The target is a CdiI immunity protein domain-containing protein from Psychrobacter.

Target sequence: MSVFSTSYITSPEEGDECISFDYSEFAGRGFIKLLEEAILDPYPEIFNKIIDSKCVEFFPYHEFYRLDRNEIKLVIKKIDEYLIKNTADSKAEVYAKDIWEKGLRTELIKNYLSN

Starting binder: SLESVREYKDRLQRENPGLSADDIARMLKRQAIRLFEENAGDGKAKNRIFIELRNAVREVLHAA

Structure prediction before any mutation:
Amino acid sequence: MSVFSTSYITSPEEGDECISFDYSEFAGRGFIKLLEEAILDPYPEIFNKIIDSKCVEFFPYHEFYRLDRNEIKLVIKKIDEYLIKNTADSKAEVYAKDIWEKGLRTELIKNYLSN
Amino acid sequence: SLESVREYKDRLQRENPGLSADDIARMLKRQAIRLFEENAGDGKAKNRIFIELRNAVREVLHAA
Repeated sequence: MSVFSTSYITSPEEGDECISFDYSEFAGRGFIKLLEEAILDPYPEIFNKIIDSKCVEFFPYHEFYRLDRNEIKLVIKKIDEYLIKNTADSKAEVYAKDIWEKGLRTELIKNYLSN
Repeated sequence: SLESVREYKDRLQRENPGLSADDIARMLKRQAIRLFEENAGDGKAKNRIFIELRNAVREVLHAA
């Protein structure tokens, strides 16, 4: 098994009901870089809920389930703004953009912003 | 059968008091990989192993 990065939309403690996306370590770390560039400066506390910087070398997981509805709104806004302003050029950047656009954004909206 | 990540952490620290926090965290990741492989195809086991790895690594690195 080569899957070492996961976006957890809902808590992994929910078992079968857990909503998550699995990635290669390379792709998942590319998305962490995207998060750093989009979120860290304006909202360091939100970034640190998603990514534990002390531990990220050992488990590059994106823990979105730690955010509330308003924090999810801010994350979506900042990632969307970042991707409008910045072209994805490197392989890691293309993978990170694909993570966002091909499922993650939609599931965050579905699970946190729809009612 | 393989020890859980939590059991392995406890044994490592008991048997190897001189290991650095980083070395312990690295060994915990390797144990989690072995457990993922042993439990391939079982999504509930995957999430359980993740929770144990997350908590164990956080305990070790945030205490250091």

None of these binders was made or assayed; their structures and their effects on binding are all predictions.

The first variant combines L61→Q and H62→N in the binder's third helix. L61 rests against target C55 and F58, while H62 hydrogen-bonds to target D52 and lies against K54. The pair is predicted to weaken binding, so the start remains the running best. Q61 retains only F58, and N62 hydrogen-bonds to K54 instead of D52. Either reduced nonpolar contact or the changed bond could be responsible.

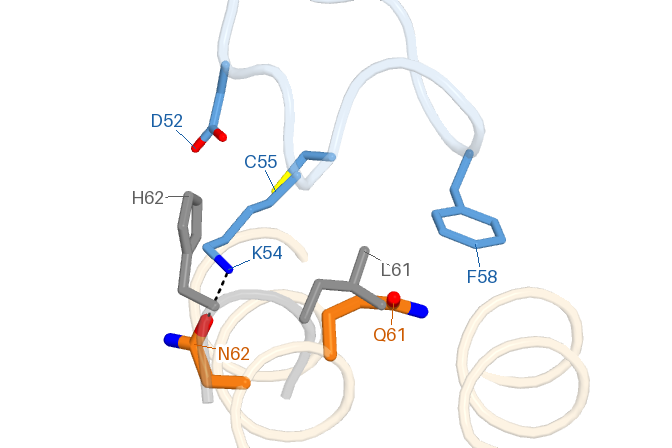
L61→Q and H62→N beside target D52, K54, C55 and F58, with old side chains gray, new ones orange and target residues blue. Only one of the repeated predictions is pictured each time, with dashes for its possible hydrogen bonds; some don't hold up in repeat predictions, and the text doesn't count them.

K44→H replaces a third-helix lysine that only grazes target D16. The change is predicted to be tolerated, without gain, and is not kept. Histidine settles against D16, but that contact apparently adds little.

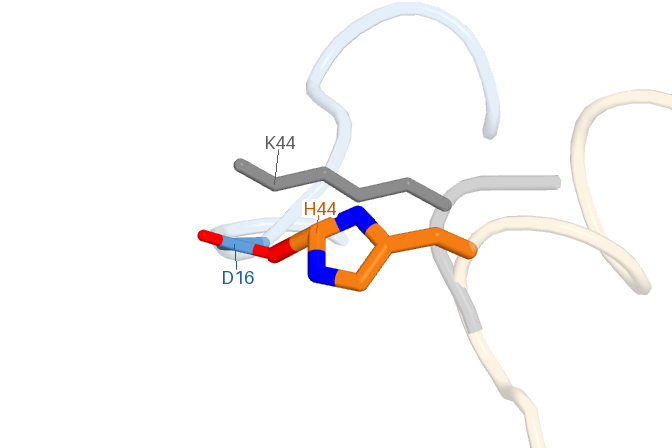
K44→H beside target D16.

F50→Y adds a hydroxyl to a third-helix ring that brushes target Y8. In silico, the variant is level with the running best, which stays. The tyrosine meets target Y61, and binder N47 gains a hydrogen bond to the backbone of target G15, while binder D22 leaves target F58. These changes may offset one another.

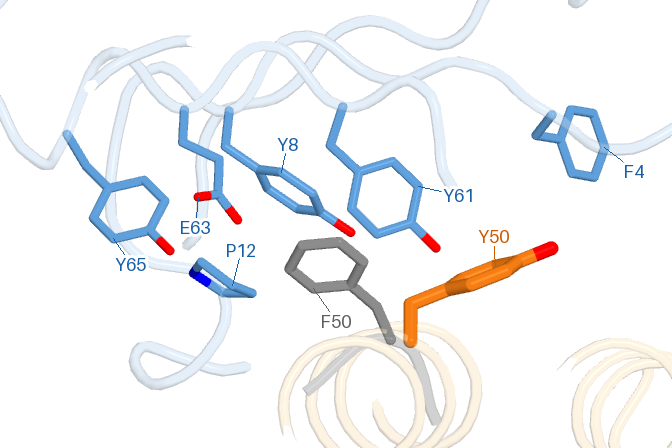
F50→Y among target F4, Y8, P12 and Y61.

R30→D, at a second-helix position without lasting target contact, comes with V57→L, where the third helix touches target C55. This variant is predicted to bind far more tightly and becomes the running best. D30 also stays clear of the target, whereas L57 reaches target F58 and F59. The longer aliphatic chain plausibly fits these rings better, although its effect cannot be separated from the charge reversal at position 30.

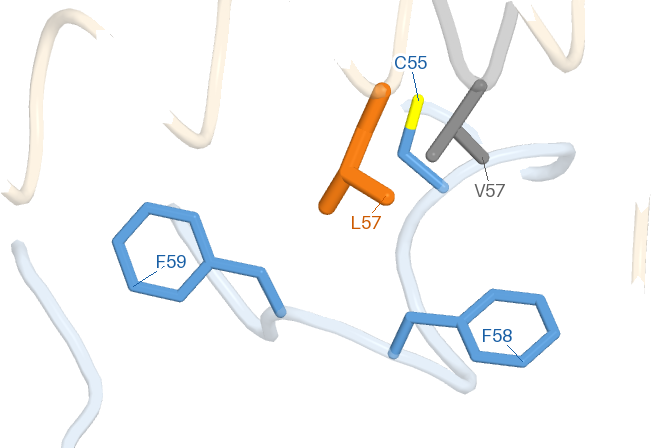
V57→L beside target C55, F58 and F59.

R26→P and F50→T are tried together. In the running best, second-helix R26 lies against target F58, and F50 contacts target F4, D22 and F59. Predicted binding is about unchanged, and neither is adopted. P26 still meets F58, though binder D22 loses it. T50 keeps F59 and makes a backbone hydrogen bond to target Y8, perhaps compensating for the missing ring.

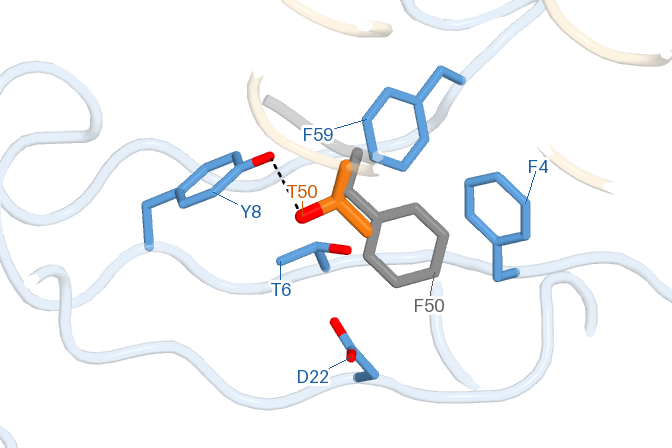
F50→T among target F4, Y8, D22 and F59.

K29→W replaces a second-helix lysine that forms a salt bridge with target E25 and leans on F58. The variant underperforms the running best in silico. Tryptophan finds target F59, but the bridge is gone and binder L53 loses target F4. Lysine probably suits this site by offering both a slender nonpolar stem and a charged tip.

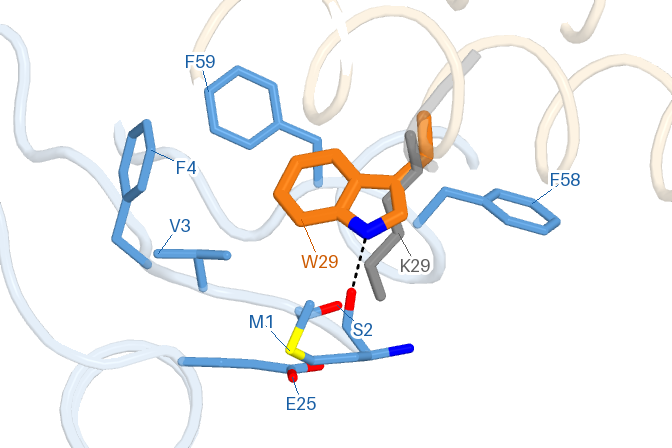
K29→W near target F4, E25, F58 and F59.

A32→V alters a second-helix contact with target F4, while L61→P removes a leucine lying across target K54, C55 and F58. By the model, this combination is far less likely to bind. The binder shifts: V32 meets target F59, P61 has no stable partner, and binder F50 and L53 leave F4. Proline may distort the helix, but this variant alone cannot apportion the loss.

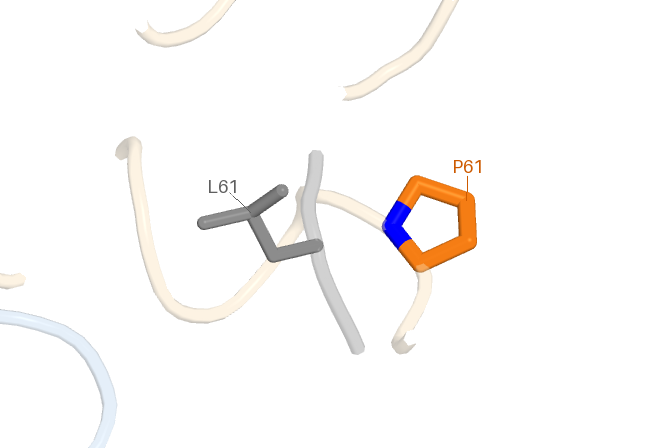
L61→P, with the old binder laid onto the new pose and no target residue near enough to draw.

A32→P, on its own, replaces the same alanine beside target F4. It is predicted to be severely damaging. P32 keeps no consistent contact with the target. Proline lacks the amide hydrogen used in helical hydrogen bonding, so backbone strain likely compounds the lost contact.

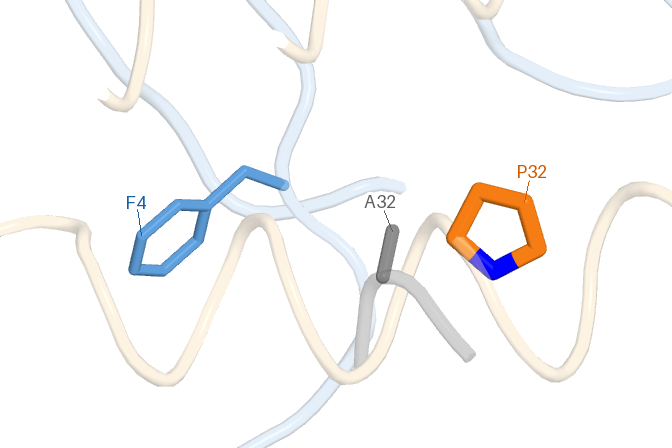
A32→P beside target F4.

L61→P is next made alone, again removing the leucine from target K54, C55 and F58. Binding is predicted to be much weaker. P61 disengages and the pose moves, separating binder F50 and L53 from target F4, and binder D22 from F58. This proline is therefore sufficient for a large loss, probably by disturbing both the helix and its nonpolar face.

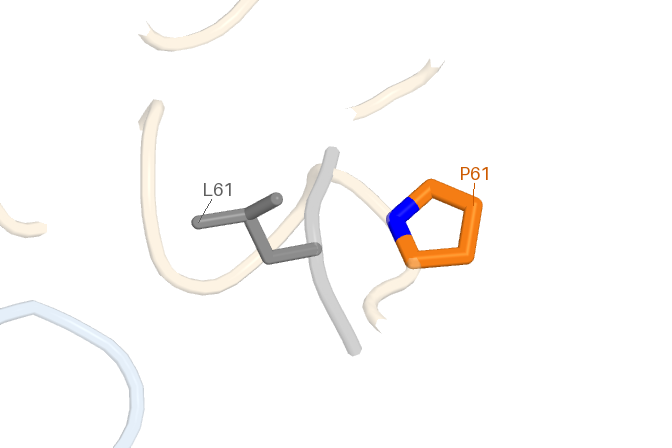
L61→P alone, with the old binder superimposed on the new pose and no target residue within drawing range.

H62→N singles out the histidine that bonds to target D52 and rests on K54. The variant is less likely to bind, by the model. Asparagine loses D52 and only skims K54, and a new salt bridge from binder R58 to target E63 does not make up for it. The shorter amide seems unable to match the ring's reach and packing.

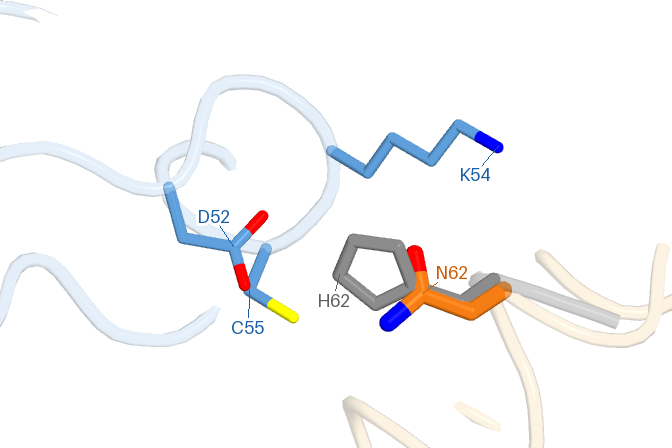
H62→N near target D52, K54 and C55.

K46→L removes a third-helix charge that, in the running best, makes only glancing contact with target D22. The replacement is predicted to be advantageous and is carried forward. L46 has no persistent target contact here, although binder K29 gains a hydrogen bond to the backbone of target F58. Leucine's preference for helices might help, but the local contacts do not explain the gain.

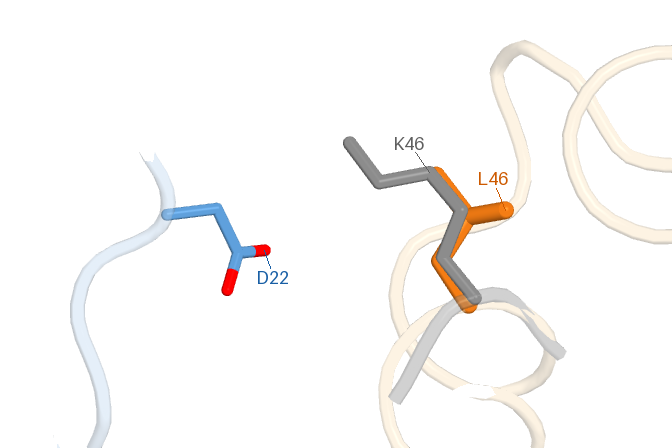
K46→L beside target D22.

D23→E lengthens a second-helix acid that has no regular partner on the target. The effect is predicted to be neutral, and the running best stands. Glutamate likewise stays out of the interface. Binder K29 loses its bond to the target F58 backbone, suggesting that this bond matters little.

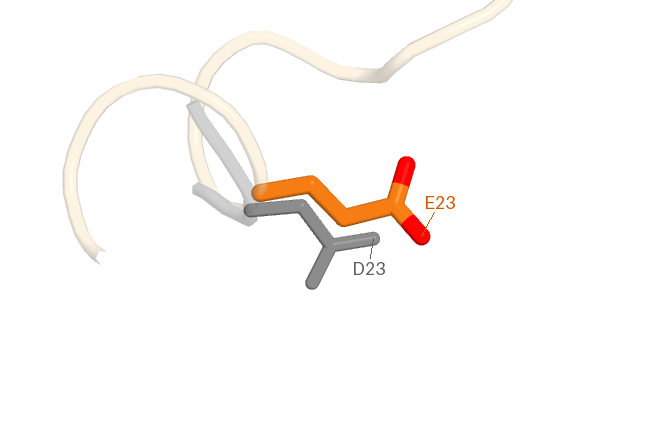
D23→E, with no target residue near enough to draw.

H62→K puts a flexible cation in place of the ring that engages target D52 and K54. It underperforms by a wide margin in silico. The new lysine makes no bond to D52 and scarcely reaches K54. Repulsion from that target lysine may add to the cost of losing histidine's geometry.

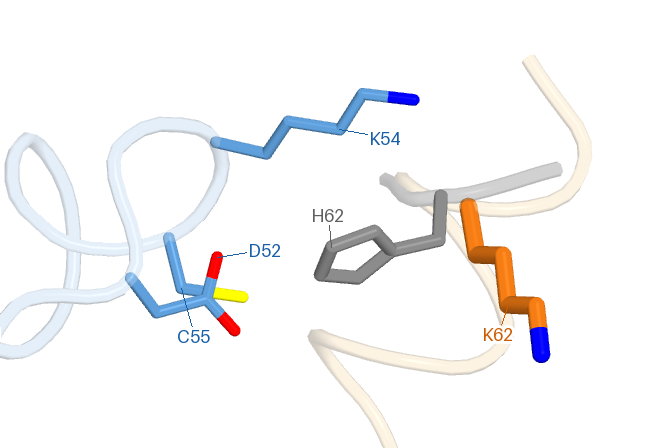
H62→K near target D52, K54 and C55.

F36→L replaces a second-helix ring in marginal contact with target S2 and F4. This is predicted to strengthen binding, and it joins the running best. Leucine sits against F4, while binder F50 gains target V3 and binder R58 gains target C55. The smaller branched side chain may let the surfaces fit more closely.

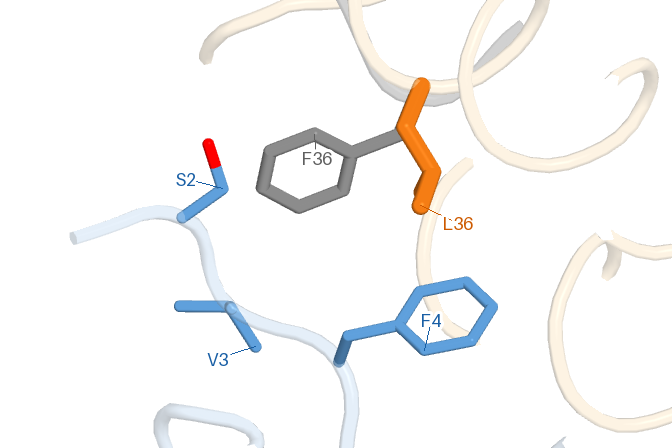
F36→L beside target S2, V3 and F4.

R54→N shortens a third-helix arginine that lies along target P12, F59 and Y61, pairs with E63 and hydrogen-bonds to Y65. The variant is predicted to bind more weakly. Asparagine retains only Y61, although binder R58 takes up E63. Arginine's length and charge probably let it serve nonpolar and polar neighbors at once.

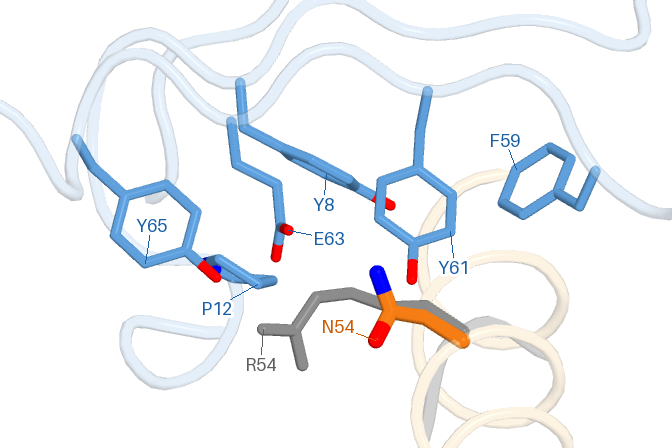
R54→N among target P12, F59, Y61, E63 and Y65.

R58→D reverses the charge of a third-helix residue that bridges to target D52 and touches C55. The predicted damage is large. Aspartate loses both interactions and places its negative charge near D52, most likely turning attraction into repulsion.

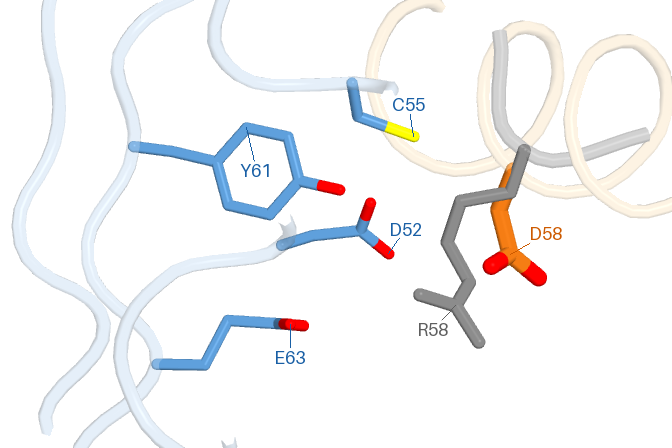
R58→D near target D52, C55 and E63.

Binder D22→T changes a second-helix contact with target F58, and F50→I replaces a ring now touching target V3, F4, T6, D22 and F59. Together they underperform in silico. T22 keeps F58, but I50 keeps only F59. Lost packing is a possible cause, yet the earlier variant with threonine at position 50 was tolerated, so removal of the ring is not a full explanation.

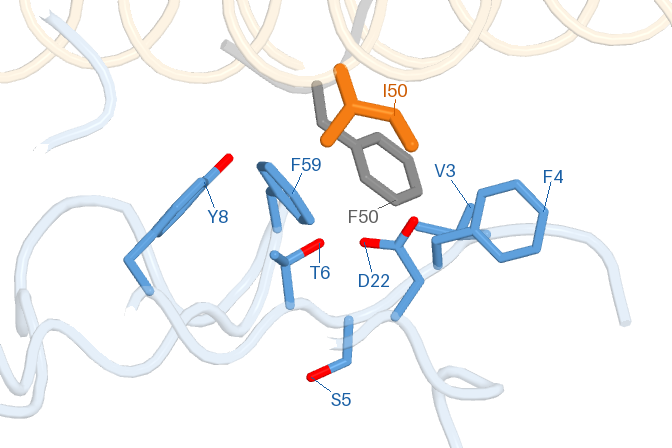
F50→I among target V3, F4, T6, D22 and F59.

L53→Y and R54→I alter neighbors in the third helix. L53 contacts target F4 and F59, and R54 engages target P12, F59, Y61, E63 and Y65. Weaker binding is predicted. Y53 preserves its contacts and adds a hydrogen bond to the target F58 backbone, while I54 meets target Y8, F59 and Y61 without polar bonds. Losing E63 and Y65 is a plausible cause, as with R54→N, though tyrosine may contribute.

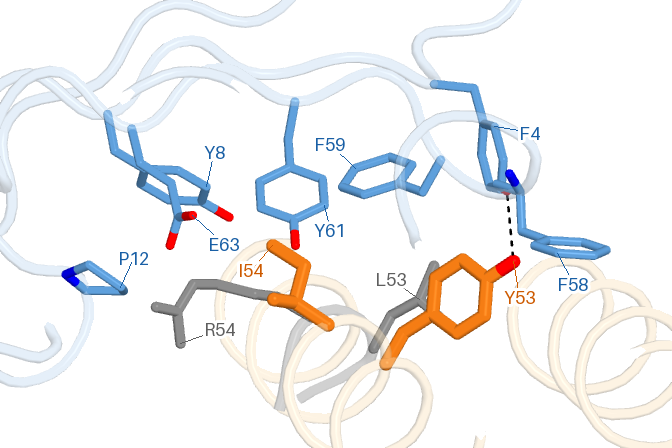
L53→Y and R54→I among target F4, Y8, F58, F59, Y61 and E63.

L57→P replaces the leucine lying against target F58 and F59. By the model, binding becomes far less likely. No reliable arrangement of the complex emerges, so new contacts cannot be assigned. Proline presumably disrupts the third helix at the heart of the interface.

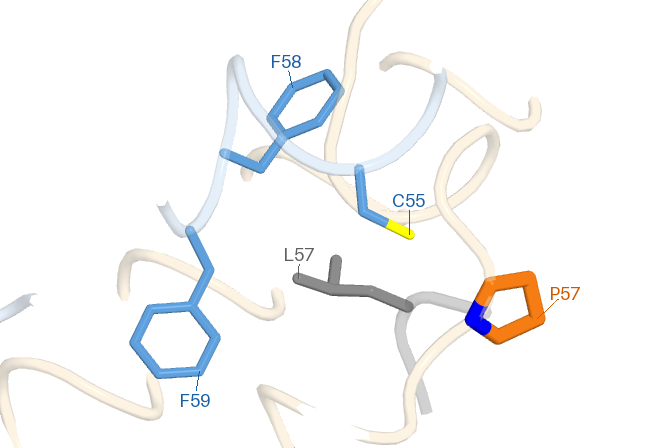
L57→P, with the variant laid onto the earlier design's pose beside target C55, F58 and F59.

The best design overall carries R30→D, F36→L, K46→L and V57→L. It far outperforms the start in silico, and its interface is predicted with confidence.

Final binder: SLESVREYKDRLQRENPGLSADDIARMLKDQAIRLLEENAGDGKALNRIFIELRNALREVLHAA

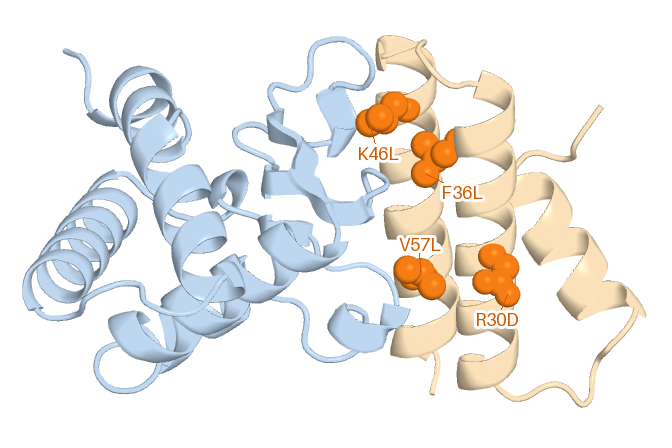
The whole final complex, with the target pale blue, the binder pale orange and side chains that differ from the start as orange spheres.

The predictions favor a binder that covers target F4, F58 and F59 with well-fitted nonpolar side chains. Binder I33, L36 and L53 meet F4, L57 spans F58 and F59, and L61 extends the patch to target C55. Fit appears to count for more than bulk, since leucine is preferred to phenylalanine at position 36. Binder F50 and I51 broaden the contact, though position 50 accepts some variation. Leucine is favored over lysine at position 46, where it touches target V3 in the final complex.

Around this patch, the predictions favor polar side chains of suitable reach and charge: binder K29 for target E25, binder R54 for target E63 and Y65, and binder R58 and H62 for target D52. They disfavor tryptophan at binder position 29, a short neutral residue at 54, an acid at 58, and asparagine or lysine at 62. Proline is strongly disfavored at 32, 57 and 61, although a variant carrying it at 26 is tolerated.